The target was a GNAT family N-acetyltransferase from Rhodanobacteraceae, possibly one domain of a larger protein. Its binding site combined helices, strands and loops, and offered both aromatic and charged side chains.

Target sequence: MTGPADKGLEAADRAGLEAAHVRLLAEARYRASIYLPVMEPGVLDSDAALAELRRLATSGRHARIRILTHDANRAHREGHRLLALVQRLPTAVAIRVPTDETHLHYPSAFTTADDAGAYLFRPVFSRFEAEGSLDAPGQTSRLLAYFDEVWERSEAAWEIRPLGI

Starting 63-residue minibinder: SKAEAMARMEREVEEIMKMPEEEQNEALRELAKKFRPLGIKLFDVGFAIRRFMLRELRERRRR

Folding the sequences together gives this model.
Amino acid sequence: MTGPADKGLEAADRAGLEAAHVRLLAEARYRASIYLPVMEPGVLDSDAALAELRRLATSGRHARIRILTHDANRAHREGHRLLALVQRLPTAVAIRVPTDETHLHYPSAFTTADDAGAYLFRPVFSRFEAEGSLDAPGQTSRLLAYFDEVWERSEAAWEIRPLGI
Amino acid sequence: SKAEAMARMEREVEEIMKMPEEEQNEALRELAKKFRPLGIKLFDVGFAIRRFMLRELRERRRR
């Protein structure tokens, strides 16, 4: 029996944001789409978050994790932990950088899980405040539509190459 | 009404986006708190910000 209303996601600080990401990713069965204009420390780089992403990436041959960021070179220089996942699991995990100037001005961050209507949205004006839901198909669909628009006009980040292993 | 609140929120976002950049984030945080009890989510504020920025970029490109 499922709990009645435990579908909301909220975060007000660094730890809460990471916990909300872990909750969201734990629900993902085959796809996560992650829009992170700046891949900053303390966001999607905890052991727990990476464990969920690794589980998802190895869950089946159709598993896909897509990451959009605006400055892959900076993320590489600063050693963001998501990059190890991209480099180790390149068939399931991809990272791209938008090429369209209007997309490079997108100010907010968000993550969606599957097509099941789960999302977490973090506005530009907050570093760690976020809001989302594990059951909001309308909002998730709108975010995914934008993600896909940007993804189609983005290129692989040459700074983040698969390891030769 | 929610439609009325959305229109007010959108107008206030546009005014905030005209402020100096270093003042915008705090003003947007306060705006979000103000409108949350009226059913306006961070998602809605985010789309309003995006809409303003896209419009400004298009106007710059026409020159």

The binder initially engaged this site through its second and third helices and the loop between them. Below, Glu10 and all residues numbered 100 or higher belong to the target, and the rest to the binder. All structures and binding effects came from computation rather than experiment.

## Design 1

R36H + I49V + L57I altered three contacts: Arg36 formed salt bridges with Glu10 and Glu131, Ile49 touched Phe125, and Leu57 lay against Thr102 and His105. Relative to the starting design, predicted affinity fell sharply. No reliable pose emerged, although losing the arginine's charge pairs was one plausible cause.

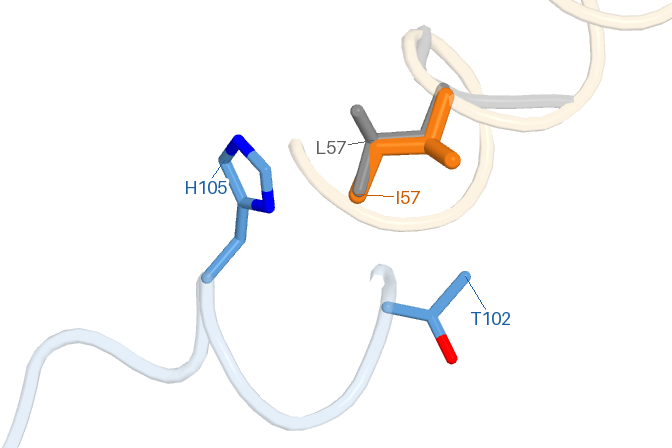
L57I near target Thr102 and His105, overlaid on the earlier pose, with the old side chain gray, the new one orange and target residues blue. In every panel, a dashed line is a polar contact in that particular model; the text counts only contacts that most of the models share.

## Design 2

F43K + L57R placed positive charges in helix 3, where Phe43 had rested against Gln139, Arg142 and Leu143, and Leu57 against Thr102 and His105. The likely result was a large loss of predicted affinity. The binder could not be placed confidently; lysine may have been a poor substitute for a ring beside hydrophobic Leu143 and positive Arg142.

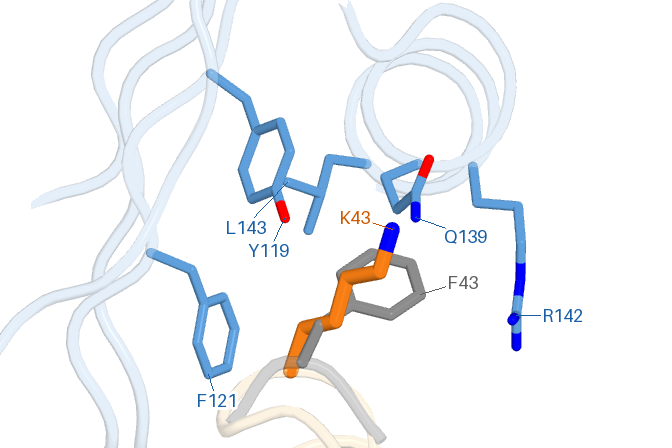
F43K overlaid on the earlier pose, with target Tyr119, Phe121, Gln139, Arg142 and Leu143.

## Design 3

R29H + R50A removed two arginines: Arg29 touched Phe125 and paired with Glu129, while Arg50 contacted Tyr106 and Tyr146. The modelled consequence for complex formation was a loss. His29 met Arg127, Ala50 kept only Tyr146, and the pose shifted, drawing helix 2 off Phe125. New contacts with His105, Pro107 and Val124 apparently did not compensate.

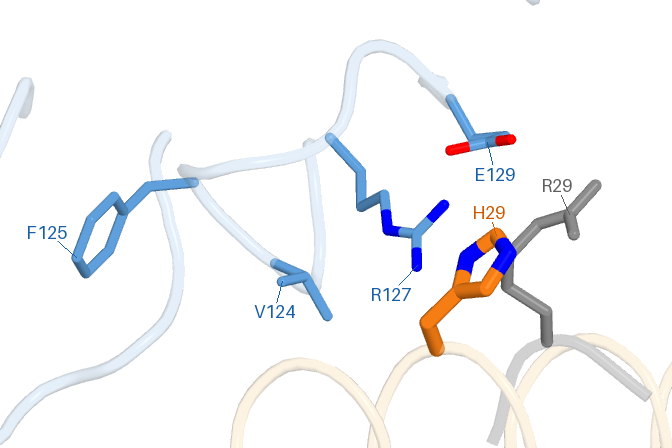
R29H with target Val124, Phe125, Arg127 and Glu129.

## Design 4

L42Y + R50Y introduced two aromatic rings into helix 3. Leu42 had contacted Pro123, Phe125, Ala130 and Glu131, with a backbone hydrogen bond to the last; Arg50 lay against Tyr106 and Tyr146. Against the starting design, the pair raised predicted affinity and became the current lead. Tyr42 kept the hydrogen bond and exchanged Phe125 for Phe121, Tyr50 retained Tyr146, and Phe43 gained Tyr119. Better aromatic packing may have outweighed a few contacts lost elsewhere.

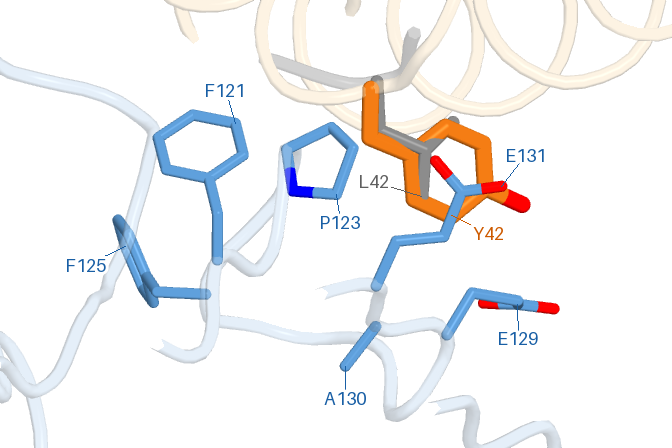
L42Y with target Phe121, Pro123, Phe125, Glu129, Ala130 and Glu131.

## Design 5

N25Y + G46K enlarged two residues with marginal contacts, Asn25 near Val124 and Phe125, and Gly46 near Phe121. The prediction pointed to much weaker binding. No dependable pose was found, perhaps because one or both sites lacked room for a large side chain.

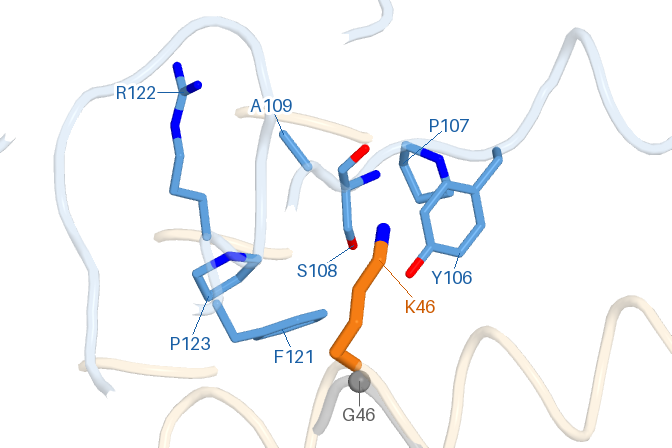
G46K overlaid on the earlier pose, with target Tyr106, Pro107, Ser108, Phe121 and Pro123.

## Design 6

E15R + N25S + L54I changed one residue in each helix. Glu15 and Leu54 had no persistent target contact in the current lead, and Asn25 only grazed Val124 and Phe125. Complex formation was predicted to improve, and all three mutations were carried forward. Arg15 remained off the interface, Ser25 brushed Val124 and Ser126, and Ile54 brushed Glu149. These faint contacts did not explain the gain.

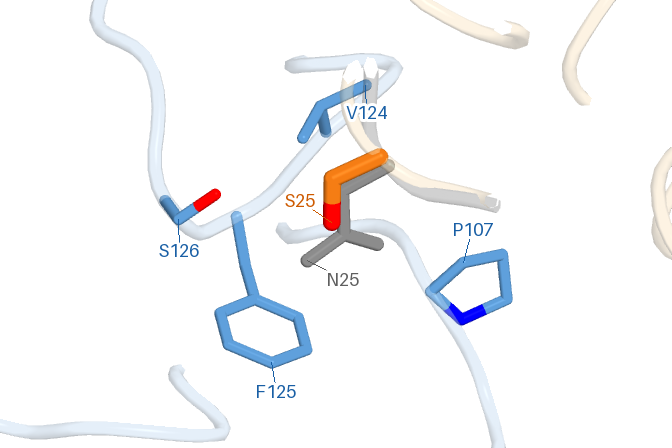
N25S with target Pro107, Val124, Phe125 and Ser126.

## Design 7

R29T + Y42K replaced Arg29, which paired with Glu129 beside the like-charged Arg127, and Tyr42, which spanned Phe121, Pro123 and Glu129 to Glu131. Compared with the current lead, expected affinity dropped steeply. Thr29 barely reached the target, while Lys42 kept the backbone bond and took over the salt bridge to Glu129. That pairing seemingly could not replace the packing of the ring and the long arginine.

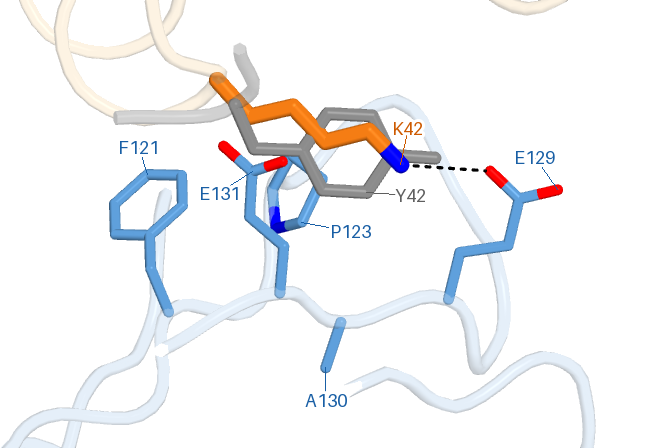
Y42K with target Phe121, Pro123, Glu129, Ala130 and Glu131.

## Design 8

E21M + A32H modified helix 2, where Glu21 skimmed His105 and Ala32 sat against Pro123. The computed verdict was a probable loss of affinity. Met21 packed against His105 and His32 stayed on Pro123, but Arg36 lost its salt bridge to Glu10. The bulkier histidine, one turn away, may have disturbed it.

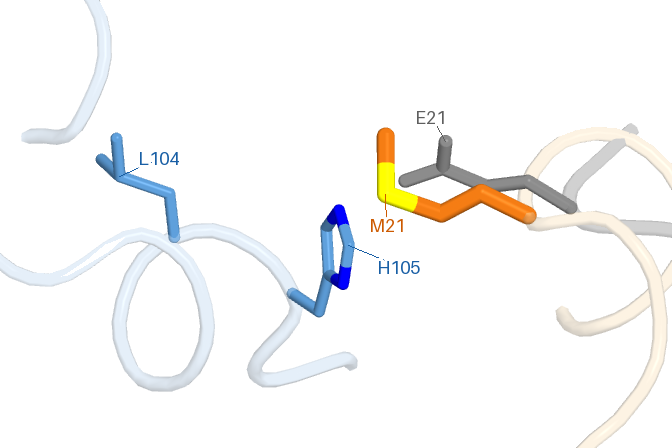
E21M with target Leu104 and His105.

## Design 9

Y50E + L57A shortened two helix 3 side chains: Tyr50, which lay on Tyr146, and Leu57, which touched Thr102 and His103. The modelled effect on complex formation was a gain, making this the current lead. Glu50 still packed against Tyr146, Ala57 kept Thr102, and Ile54 now reached Tyr146 too. Reduced bulk may have let the helix settle closer, and glutamate may have suited nearby Arg142, although no salt bridge appeared.

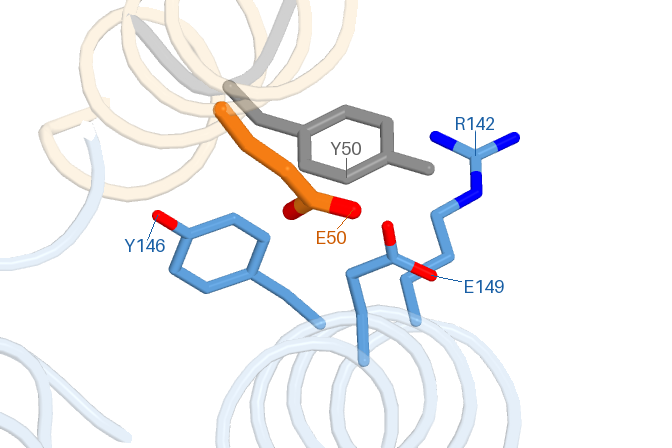
Y50E with target Arg142, Tyr146 and Glu149.

## Design 10

S25E + Y42P altered Ser25, in light contact with Val124 and Ser126, and Tyr42, with its broad packing and backbone bond to Glu131. Predicted affinity fell far below that of the current lead. Glu25 gained a hydrogen bond to Ser126, but Pro42 scarcely touched the target and several helix 2 contacts vanished. Proline has neither an aromatic ring nor a backbone NH, which probably accounted for the lost packing and bond.

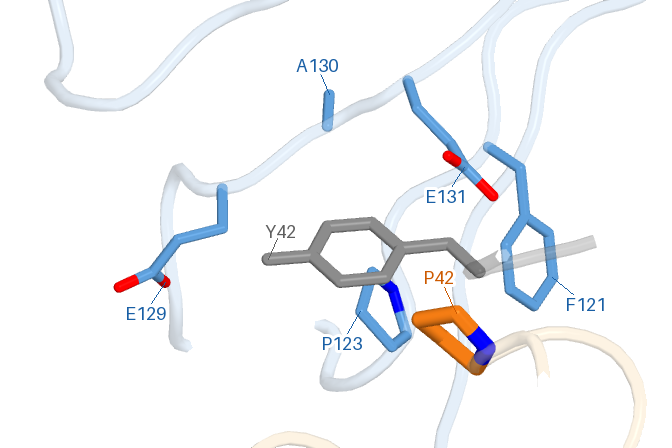
Y42P with target Phe121, Pro123, Glu129, Ala130 and Glu131.

## Design 11

M17N + R60H + R61M affected both ends of the interface. Met17 contacted Pro107, Arg60 hydrogen-bonded to Thr102, and Arg61 paired with Asp100 and Glu149 while lying against Arg153. The calculations suggested a severe loss of affinity. No trustworthy pose remained; removing the terminal polar contacts or the methionine's packing could each have contributed.

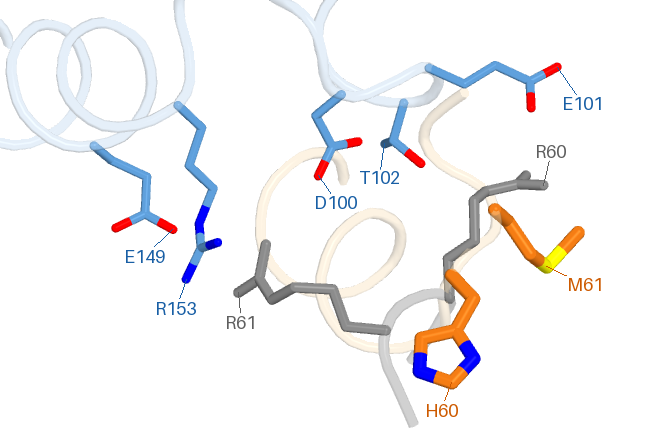
R61M and R60H overlaid on the earlier pose, with target Asp100, Glu101, Thr102, Glu149 and Arg153.

## Design 12

R36A + K41V + E50D changed Arg36, bridging Glu10 and Glu131, the loop residue Lys41, grazing Glu131, and Glu50, resting on Tyr146. Complex formation was predicted to suffer greatly. In a different pose, Ala36 had no stable contact, Val41 still grazed Glu131, and Asp50 hydrogen-bonded to Tyr106 and Ser108. Losing the arginine's salt bridges may have released the original arrangement.

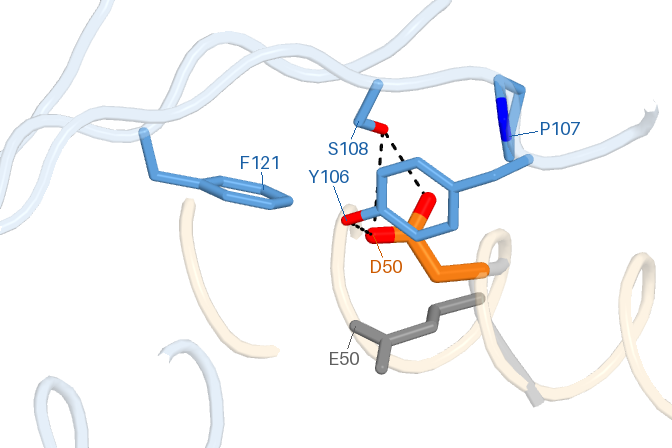
E50D with target Tyr106, Pro107, Ser108 and Phe121, the old binder overlaid on the new pose.

## Design 13

L28V + I54P replaced Leu28, which contacted Pro107, and Ile54, which contacted Tyr146. With the current lead as baseline, modelled affinity was much lower. Val28 moved to Pro123 and Val124, Pro54 only brushed Thr102, and Met17, Met53 and Arg60 each lost a contact. Proline may have distorted helix 3, while valine was perhaps too short to reach Pro107.

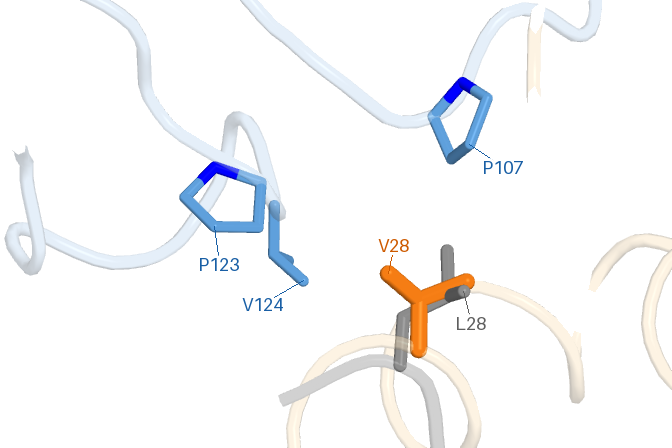
L28V with target Pro107, Pro123 and Val124.

## Design 14

L28E + E50R added a charge where Leu28 met Pro107 and reversed another where Glu50 met Tyr146. The expected outcome was a large decline in affinity. No pose could be assigned with confidence. Glutamate plausibly disrupted a nonpolar contact, whereas arginine at position 50 had been compatible with the starting pose.

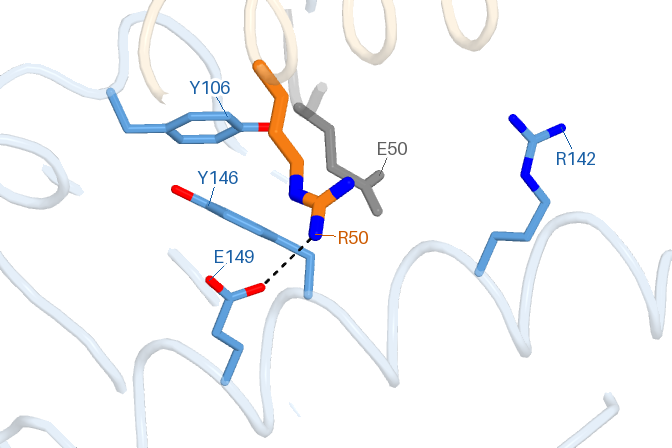
E50R with target Tyr106, Arg142, Tyr146 and Glu149.

## Design 15

E21Y + F43Y substituted Glu21, now hydrogen-bonded to His105, and Phe43, nestled among Tyr119, Gln139, Arg142 and Leu143. Predicted complex formation was essentially unchanged, and the current lead was retained. Tyr21 packed on His105, while Tyr43 preserved the ring's contacts and added a hydrogen bond to Arg142. Both sites appeared to tolerate tyrosine, although opposing effects may have cancelled.

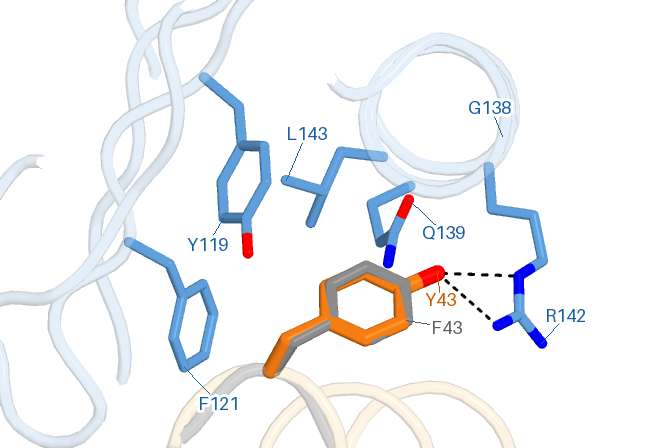
F43Y with target Tyr119, Phe121, Gly138, Gln139, Arg142 and Leu143.

## Design 16

Y42L + E50T restored leucine where Tyr42 reached from Phe121 to Glu131, and replaced Glu50 on Tyr146. Relative to the current lead, the pair lowered predicted affinity. Leu42 kept the backbone bond but lost Phe121 and Glu129, Thr50 touched Tyr106 and Tyr146, and helix 2 gave up several contacts. Despite new contacts elsewhere, this was consistent with a preference for tyrosine at position 42.

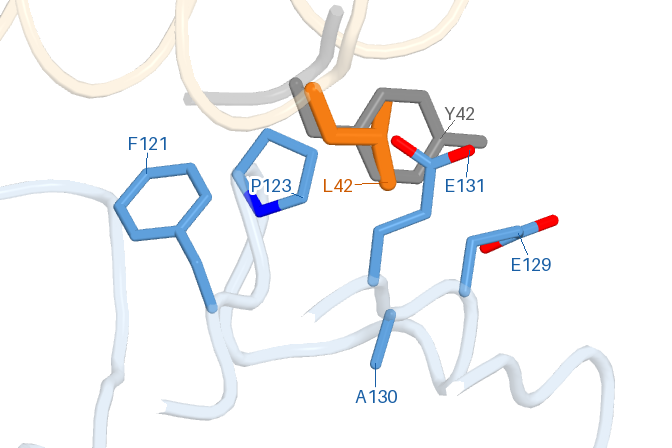
Y42L with target Phe121, Pro123, Glu129, Ala130 and Glu131.

## What the predictions favored

Design 9 was the best overall, with a confidently modelled interface and far better predicted binding than the start. It carried E15R + N25S + L42Y + R50E + L54I + L57A.

Final sequence: SKAEAMARMEREVERIMKMPEEEQSEALRELAKKFRPLGIKYFDVGFAIERFMIREARERRRR

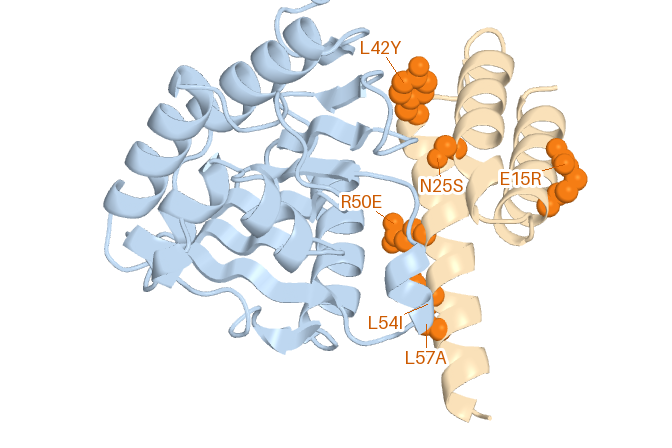
The final complex, with the target pale blue, the binder pale orange and side chains differing from the start as orange spheres.

Because mutations were always combined, individual preferences remained inferences. The predictions favored an aromatic core: Tyr42 against Phe121 and Pro123, with its backbone bonded to Glu131, and phenylalanine or tyrosine at position 43 beside Tyr119, Arg142 and Leu143. Around it, they favored nonpolar Met17 and Leu28 on Pro107, Glu50, Met53 and Ile54 on Tyr146, and small residues at positions 25, 32, 46 and 57. Arginines at 29, 36 and 61 supplied salt bridges to the target's acidic residues, and Arg60 a hydrogen bond to Thr102. Changes to avoid, by the same predictions, were removing those arginines, placing proline in helix 3, enlarging the small positions, and putting charges at 28, 42 or 43.